# Nanobody variants against YciH

The target is the bacterial stress response translation initiation inhibitor YciH.

Target sequence: MAKNSRLVYSSDTGRVPQPKKQAAAPTGDGIARVRREKKGRGGKTVTTISGLRLSAAELKTLASELKRKCGSGGSVVDGVIEIQGDKVDVVLAELAKRDYQAKRAGG

Starting nanobody, numbered sequentially along the chain: EVQLVESGGGLVQPGGSLTLSCAASGFTSSDYRMAWYRQAPGKKRELVAFIYRSGFAQYMDSVKGRFTISRDNAKNSVYLQMNSLRAEDTAVYYCAAGEAGYPYDSWGQGTLVTVSS

The predicted pose of the binder on its target:
Amino acid sequence: MAKNSRLVYSSDTGRVPQPKKQAAAPTGDGIARVRREKKGRGGKTVTTISGLRLSAAELKTLASELKRKCGSGGSVVDGVIEIQGDKVDVVLAELAKRDYQAKRAGG
Amino acid sequence: EVQLVESGGGLVQPGGSLTLSCAASGFTSSDYRMAWYRQAPGKKRELVAFIYRSGFAQYMDSVKGRFTISRDNAKNSVYLQMNSLRAEDTAVYYCAAGEAGYPYDSWGQGTLVTVSS
């Protein structure tokens, strides 16, 4: 019997989990990593959120809410949300309100 | 065993309203993020709306202002109130459940909504 430390192997009840056929599935372990980074000309500060295993549609929705709460711009690139500015604390608070597991990365 | 059973689909005229229900069994649905997806003929299945455990509801732009997702914890159920229905809302609607931060891993069999004059 293969041990899966991340996923308790449940019985055959319910629907079989959908296999990864398209390889376009979200990546990460489901825990958001919120990091302050320097980007672009002048090394402007951005806050990135990675590690969530959400669809593109859900990520776009979350990014829109985070931009509103932070009062700043942002985008989603390759499954990573970017918010302009140093917004780590605001982002962590908003993720917690939505029941995401999240941690500060890079310091 | 975990089951999600959708109901409430049917034939409705444009501009009409319909309420979909999703009854959960084998788990407590209020512990999960719950979603409605839909799939029109020849199209990929698409997200319509979802609701966090915390009660925040989110909607795709195509349905915002017309659809409302809600939950009734006493009945272990999730609902989709659909108003101002349009022909493009015609689809099989699916209920889904999953932990926040993860893909949905429990799905119902779907209920058909047809919007036609």
């Amino acid at each position: 019997m293969a041990k899966n430390s991340r996923l308790v192997y449940s019985s055959d009840t319910g629907r079989v989990p959908q296999p990864k056929k398209q390889a376009a599935a979200p990546t990460g372990d489901g825990i958001a990593r919120v990091r302050r980074e320097k980007k672009g000309r002048g090394g402007k500060t951005v806050t990135t959120i990675s590690g969530l295993r959400l669809s593109a549609a859900e990520l776009k929705t979350l990014a829109s809410e985070l931009k509103r709460k932070c009062g700043s711009g942002g985008s989603v690139v390759d499954g990573v949300i970017e918010i302009q500015g140093d917004k780590v604390d605001v982002v962590l608070a908003e993720l917690a309100k939505r029941d995401y597991q999240a941690k500060r990365a890079g310091g | 065993e975990v089951q999600l059973v959708e109901s409430g689909g049917g034939l409705v005229q444009p501009g009409g309203s319909l309420t979909l229900s999703c009854a959960a069994s084998g788990f407590t649905s209020s512990d999960y993020r719950m979603a409605w997806y839909r799939q029109a003929p020849g199209k990929k299945r698409e997200l319509v709306a979802f609701i966090y455990r915390s009660g925040f509801a989110q909607y795709m732009d195509s349905v915002k202002g017309r659809f409302t997702i809600s939950r009734d914890n006493a009945k272990n159920s999730v609902y989709l109130q659909m108003n101002s229905l349009r022909a493009e809302d015609t689809a099989v609607y699916y209920c889904a459940a999953g932990e926040a931060g993860y893909p949905y891993d429990s799905w119902g069999q779907g209920t058909l909504v047809t919007v036609s004059s």

All structures and binding outcomes here are computed predictions, with no affinity measurements behind them.

## The CDR3 loop

The first mutant, P103W, ranks far worse than the starting design. Binder Pro103 rests against target Arg53, whereas with tryptophan there is no reliable model of the complex. The loop may depend on proline's compact shape or on the restraint it places on the backbone.

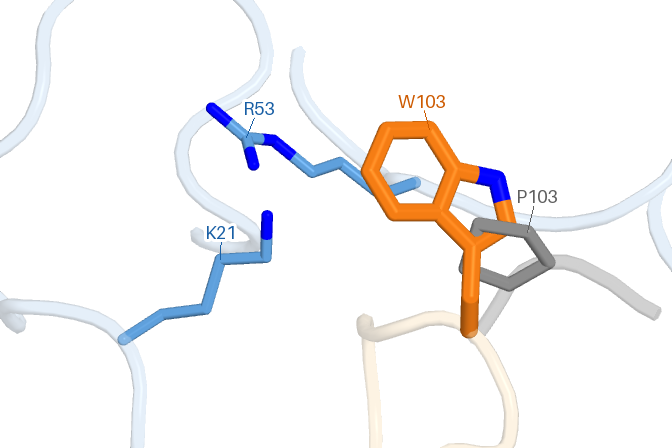
P103W beside target Lys21 and Arg53, with the old side chain in gray, the new one in orange and target residues in blue. Each close-up shows one of several predicted models, with close polar atoms joined by dashes; a bond that most other predictions lack is treated as absent in the text.

With Y104F, predicted binding is sharply reduced. Binder Tyr104 lies against target Glu58 and hydrogen-bonds to it, and the mutant cannot be placed with confidence. Phenylalanine lacks only the hydroxyl, which suggests that the bond to this helix carboxylate is an important anchor.

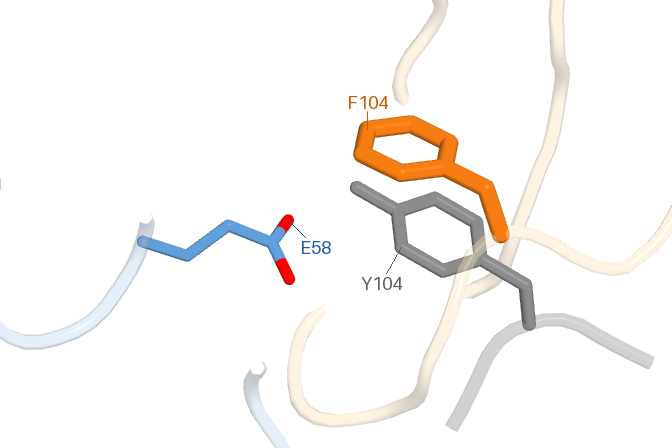
Y104F shown with target Glu58.

G101L heavily underperforms the starting design in silico. Binder Gly101 makes a backbone-to-backbone hydrogen bond with target Arg53, while the leucine mutant has no dependable binding mode. Pairing two main chains requires a close approach, which a side chain could obstruct.

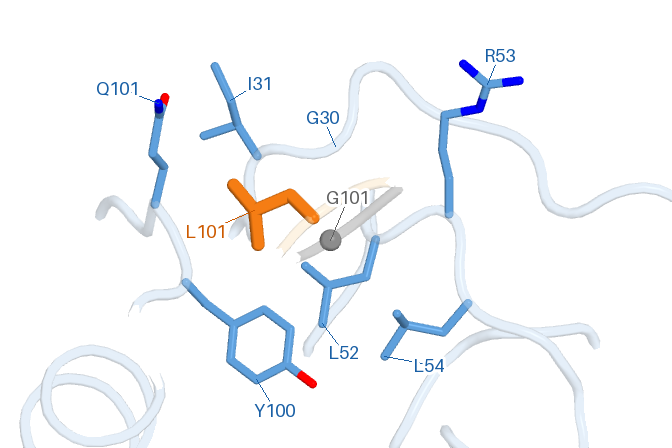
G101L laid onto the earlier design's pose, among target Gly30, Leu52, Arg53, Leu54 and Tyr100.

## The CDR2 edge and the periphery

Q58N ranks better than the starting design and becomes the current lead. Binder Gln58 touches target Thr61 and Glu65 on a helix, and the shorter asparagine keeps only the Thr61 contact. The smaller amide may fit more easily beside the helix, although the contacts alone do not explain the gain.

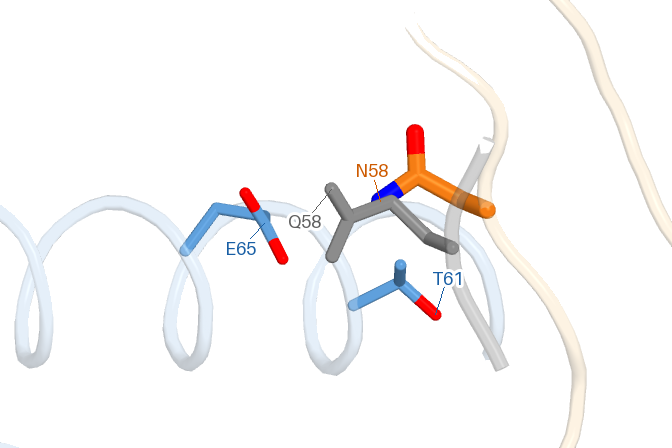
Q58N next to target Thr61 and Glu65.

Predicted binding is improved by D31K/E99L, and both mutations join Q58N in the current lead. Neither binder position, 31 in CDR1 or 99 in CDR3, makes a persistent target contact before or after, though the pose shifts. Removing two negative charges might ease the approach to a site that includes target Asp29, Glu58 and Asp99. No direct contact accounts for the result, and neither mutation can be credited separately.

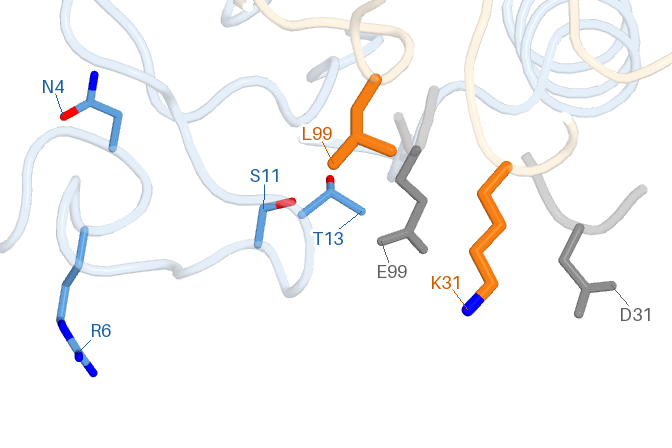
D31K/E99L with target Asn4, Arg6, Ser11 and Thr13.

## Around target Asp99 and Tyr100

A100Y ranks far below the current lead. Binder Ala100 in CDR3 sits against the target loop residues Asp99 and Tyr100, and the new tyrosine touches the same pair. The ring gains no partner and may be too bulky for the space, but the contacts themselves show no cause for the drop.

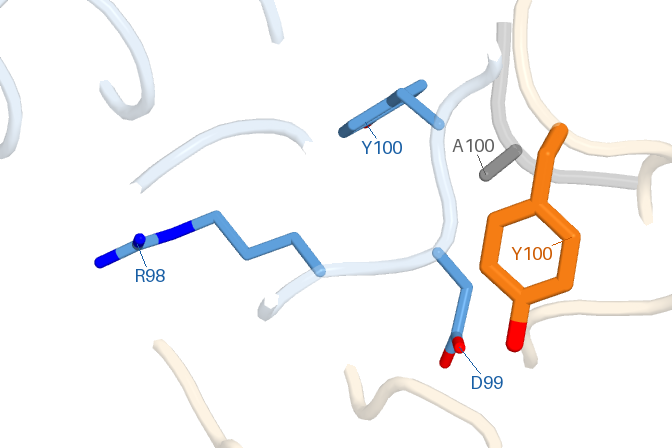
A100Y beside target Arg98, Asp99 and Tyr100.

Y32T leaves predicted binding essentially unchanged and is not carried forward. Binder Tyr32 in CDR1 has no lasting contact with the target, whereas threonine meets target Asp99 in a shifted pose. Meanwhile, binder Leu47 leaves target Ala57, and binder Arg53 no longer packs against target Asp99. The gain and the losses plausibly cancel.

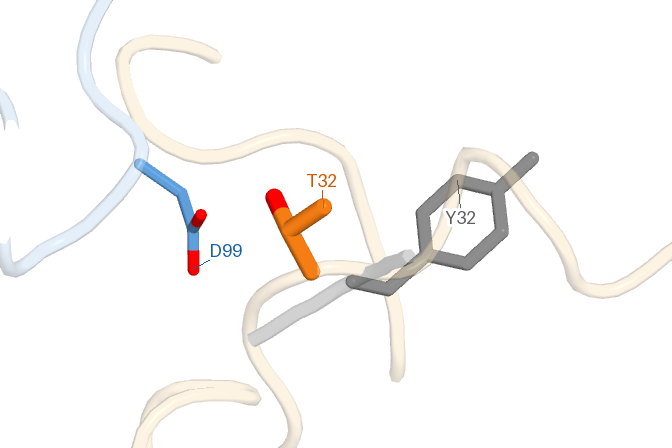
Y32T near target Asp99, with the old binder laid onto the new pose.

The Y52F mutant ranks worse than the current lead. Binder Tyr52 in CDR2 lies against target Arg98 and Tyr100 and hydrogen-bonds to the latter. Phenylalanine preserves the packing but cannot form that bond, and in the shifted pose binder Arg53 loses a salt bridge to target Asp99. The hydroxyl therefore seems to help hold CDR2 in register.

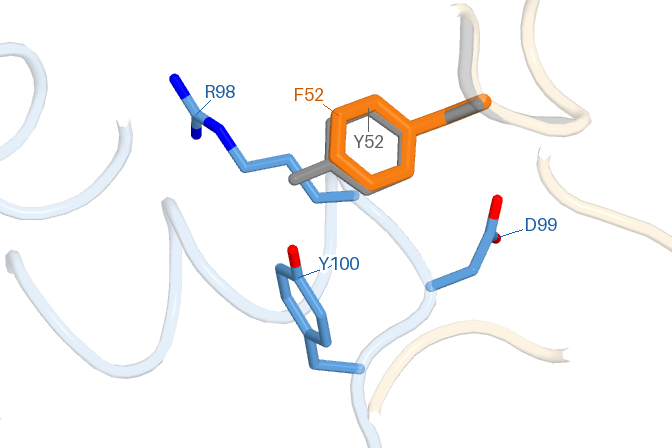
Y52F with target Arg98, Asp99 and Tyr100, the old binder superposed on the new pose.

F50L/Y52T greatly reduces predicted binding. Binder Phe50 covers target Glu58 and Thr61, while leucine makes no stable contact. Threonine at position 52 still touches target Arg98 but moves its other packing and its hydrogen bond from target Tyr100 to Asp99. As the pose shifts, binder Leu47 and Asn58 lose target Ala57 and Thr61, respectively, and binder Ser54 loses its hydrogen bond to the target Lys97 backbone. Two smaller side chains probably leave this face underfilled, though their effects cannot be separated.

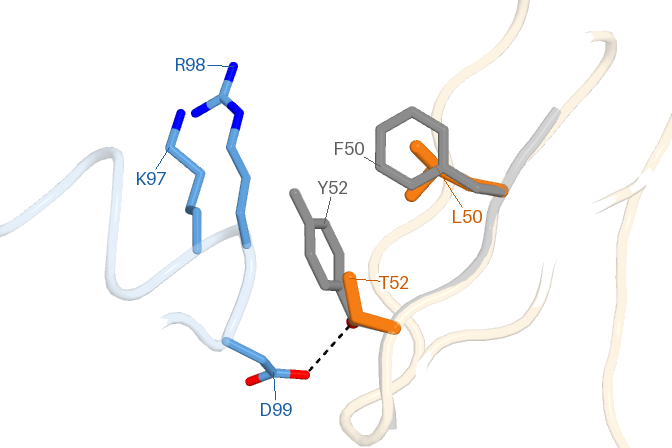
F50L/Y52T near target Lys97, Arg98 and Asp99, with the old binder laid onto the new pose.

## CDR3 and the CDR2 aromatics

P103D underperforms the current lead in silico by a wide margin. Proline's packing against target Arg53 gives way to a main-chain hydrogen bond with that residue. In the shifted pose, the backbones of binder Arg53 and Ser54 gain hydrogen bonds to target Asp99, but the salt bridge from binder Arg53 to that aspartate disappears. The added bonds apparently do not make up for the proline ring and the ion pair.

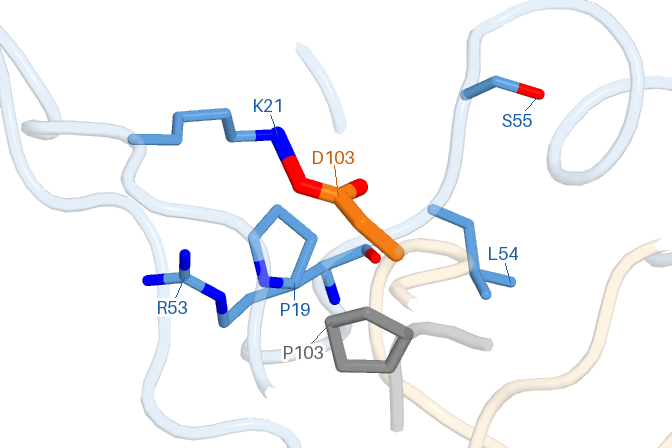
P103D among target Pro19, Lys21, Arg53, Leu54 and Ser55.

The double mutant Y52K/Y104V ranks far worse. It removes the binder tyrosines that hydrogen-bond to target Tyr100 and Glu58, and no trustworthy pose emerges. Lysine could bring positive charge close to target Arg98, and valine has no side-chain donor for target Glu58. Either mutation, or both, could be responsible.

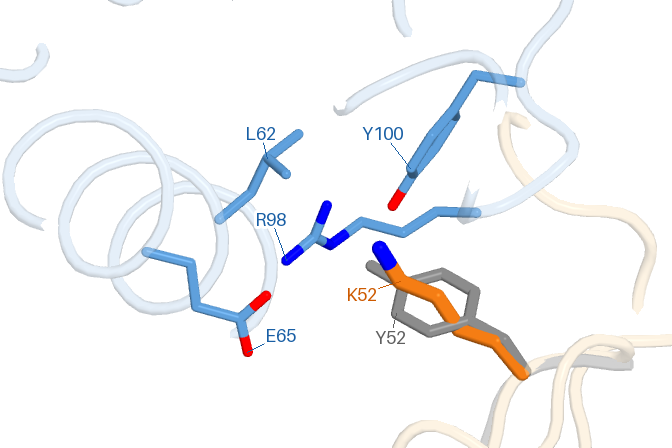
Y52K laid onto the earlier design's pose, with target Leu62, Glu65, Arg98 and Tyr100.

For G101S, predicted binding is strongly reduced. Glycine pairs its backbone with that of target Arg53, but serine, like leucine, leaves the binder's placement uncertain. Because even a small side chain has this effect, the position probably needs glycine's minimal size or its unusual range of backbone angles.

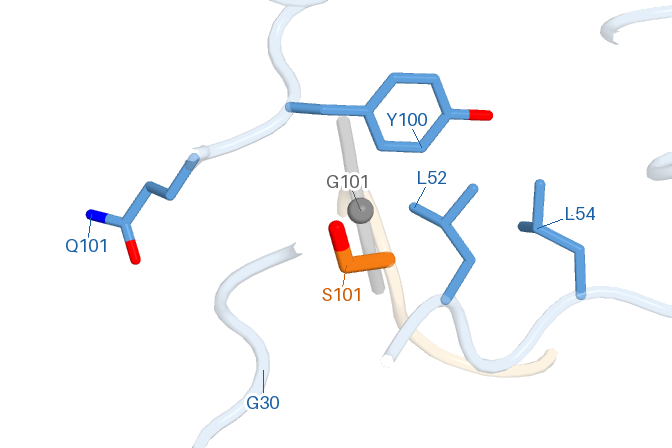
G101S surrounded by target Gly30, Leu52, Leu54, Tyr100 and Gln101.

F50H/Y102K ranks much worse than the current lead. In the lead, binder Phe50 lies on target Glu58 and Thr61, and binder Tyr102 rests on target Asp29 and Gly30 while hydrogen-bonding to the Asp29 backbone. The mutant yields no reliable complex. A more polar ring against the helix or a flexible cation against the loop might each be disruptive, and this pairing cannot distinguish them.

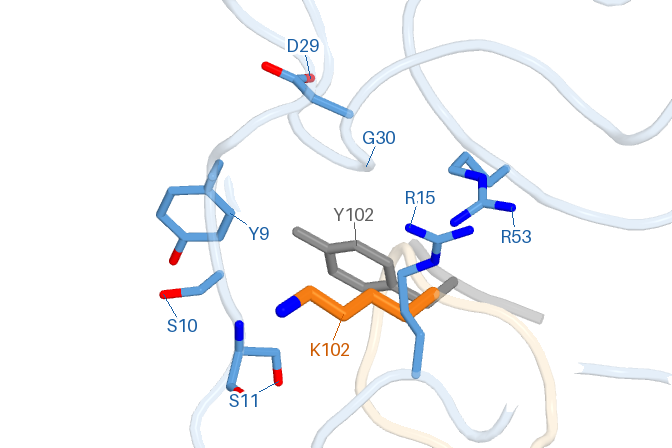
Y102K laid onto the earlier design's pose, with target residues including Arg15, Asp29, Gly30 and Arg53.

## The target helix at Lys97 and the nearby loops

F56I outperforms the current lead in silico and is carried forward with the earlier three mutations. Binder Phe56 in CDR2 touches only target Arg98, whereas isoleucine reaches both Lys97 and Arg98. The pose shifts, and binder Leu47 loses target Ala57. Lysine and arginine have hydrocarbon stems beneath their charged tips, and a branched aliphatic side chain may nestle against them better than a flat ring.

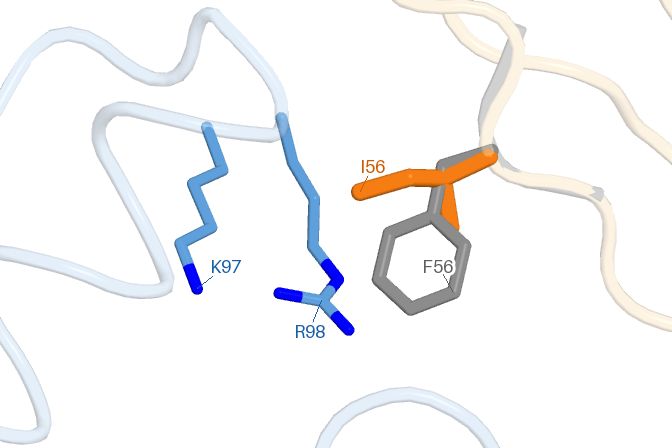
F56I beside target Lys97 and Arg98, with the old binder laid onto the new pose.

A100P ranks about level with the new lead, which keeps its alanine. Proline touches target Asp99 and Tyr100, just as alanine does. With a shift in pose, binder Lys31 comes to lie against target Asp99 while binder Arg53 loses its packing there. A compact nonpolar residue appears to be enough at this position.

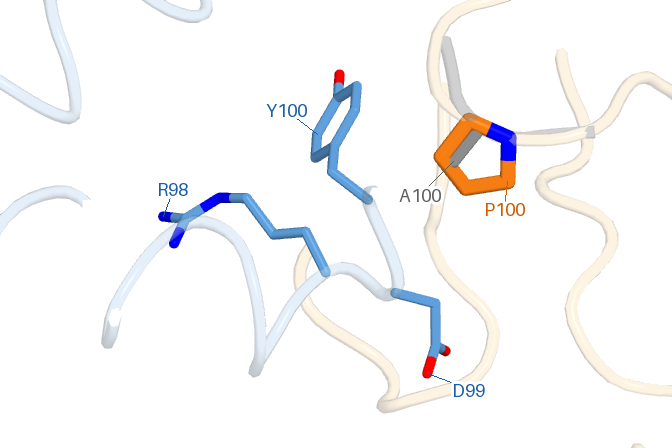
A100P with target Arg98, Asp99 and Tyr100.

Predicted binding is about unchanged with Y102Q, so the tyrosine stays. Glutamine retains the hydrogen bond to the target Asp29 backbone. In a shifted pose, it trades the ring's packing against target Asp29 and Gly30 for a hydrogen bond to target Arg53. The ring thus seems replaceable when another side chain supplies suitable polar contacts.

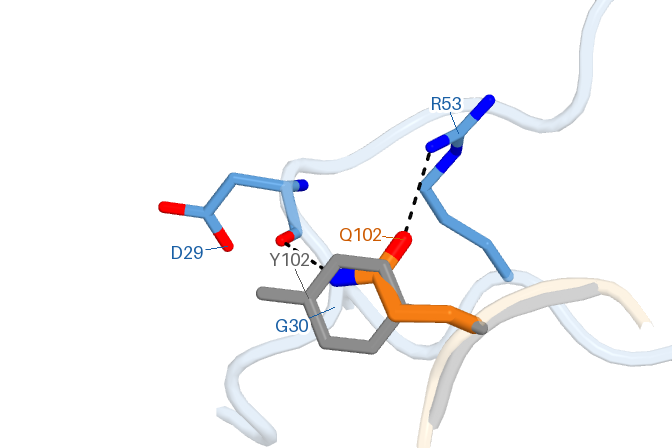
Y102Q next to target Asp29, Gly30 and Arg53.

Y52R ranks far worse than the current lead. Like tyrosine, arginine contacts target Arg98 and Tyr100 and hydrogen-bonds to Tyr100, and it adds a salt bridge to target Glu65. However, its positive charge sits close to that of target Arg98, and in the shifted pose binder Ile56 loses contact with Arg98. Repulsion and disturbed packing likely outweigh the new salt bridge.

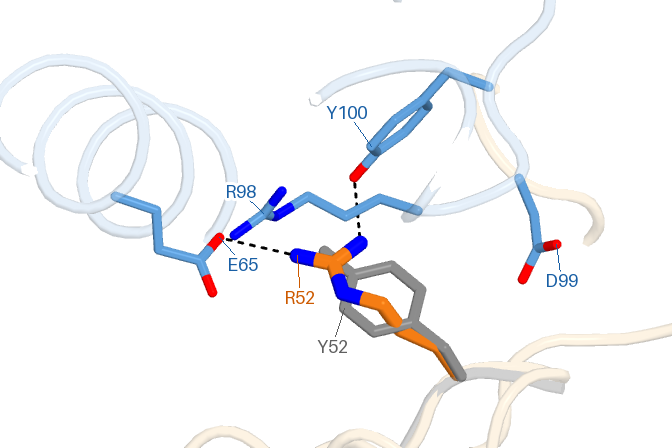
Y52R with target Glu65, Arg98, Asp99 and Tyr100, the old binder superposed on the new pose.

A100G brings a large reduction in predicted binding. Alanine's contacts with target Asp99 and Tyr100 vanish, and the binder adopts a different pose in which glycine only grazes target Arg53. The methyl group may help seat CDR3, and a second glycine beside binder Gly101 may also make the loop too flexible.

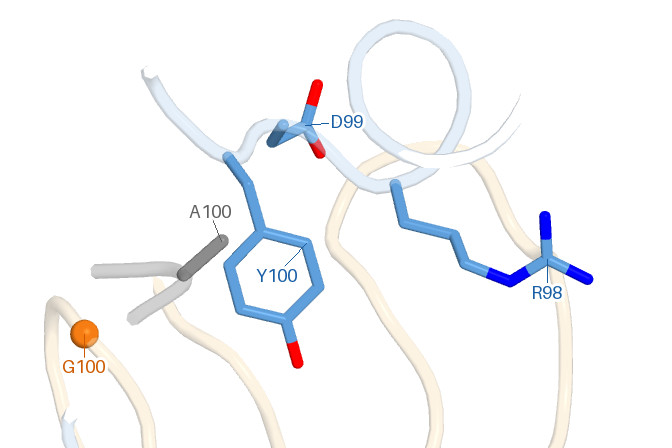
A100G near target Arg98, Asp99 and Tyr100.

The A100F mutant underperforms the current lead in silico. Phenylalanine keeps alanine's partners, target Asp99 and Tyr100, while the pose shifts and binder Tyr102 gains contact with target Arg53. Those contacts do not explain the decline. Taken with the tyrosine, proline and glycine mutants, the result suggests a space that suits a small side chain.

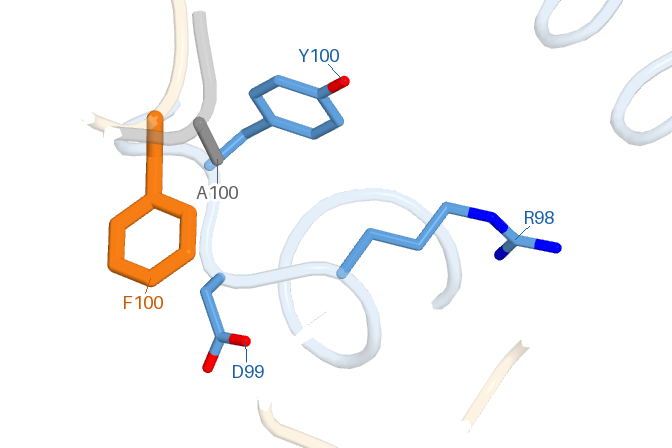
A100F alongside target Arg98, Asp99 and Tyr100.

## The whole interface

The best design overall is D31K/F56I/Q58N/E99L. It ranks far better than the starting nanobody, and its interface is predicted with confidence.

Final sequence: EVQLVESGGGLVQPGGSLTLSCAASGFTSSKYRMAWYRQAPGKKRELVAFIYRSGIANYMDSVKGRFTISRDNAKNSVYLQMNSLRAEDTAVYYCAAGLAGYPYDSWGQGTLVTVSS

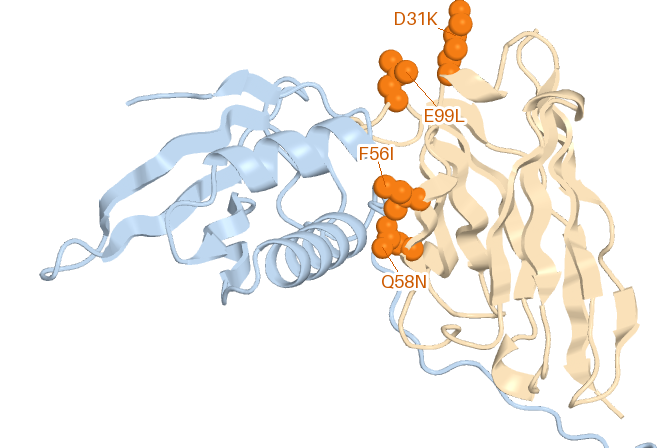
The final complex, with the target in pale blue, the binder in pale orange and side chains that differ from the start as orange spheres.

Against the target helix bearing Glu58 and Thr61, the predictions favor polar anchors surrounded by nonpolar packing. Target Glu58 receives a salt bridge from binder Arg33 and a hydrogen bond from binder Tyr104, whose hydroxyl appears critical. Binder Leu47 and Phe50 lie against the same glutamate, and asparagine is preferred to glutamine at binder position 58. Binder Arg33 and Leu47 are never varied, and Phe50 changes only in double mutants, so their individual requirements are less certain.

Along target Lys97 to Tyr100, the predictions favor tyrosine at binder position 52, for its neutral ring and hydroxyl, and the branched aliphatic isoleucine at 56. Binder Arg53 and Ser54 add a salt bridge to target Asp99 and a hydrogen bond to the target Lys97 backbone. In CDR3, the preferred pattern is a compact alanine or proline at 100, glycine at 101, a hydrogen-bond donor such as tyrosine or glutamine at 102, and proline at 103. Outside the direct contacts, binder Lys31 and Leu99 are favored as a pair over the original acidic residues.

The predictions argue against removing the hydroxyl from binder Tyr52 or Tyr104, putting a positive charge at binder position 52 beside target Arg98, using glycine or an aromatic ring at binder position 100, and replacing binder Gly101 or Pro103. On this surface, they favor keeping the close fit of CDR3 and the existing polar anchors over adding bulk or extra bonds at their expense.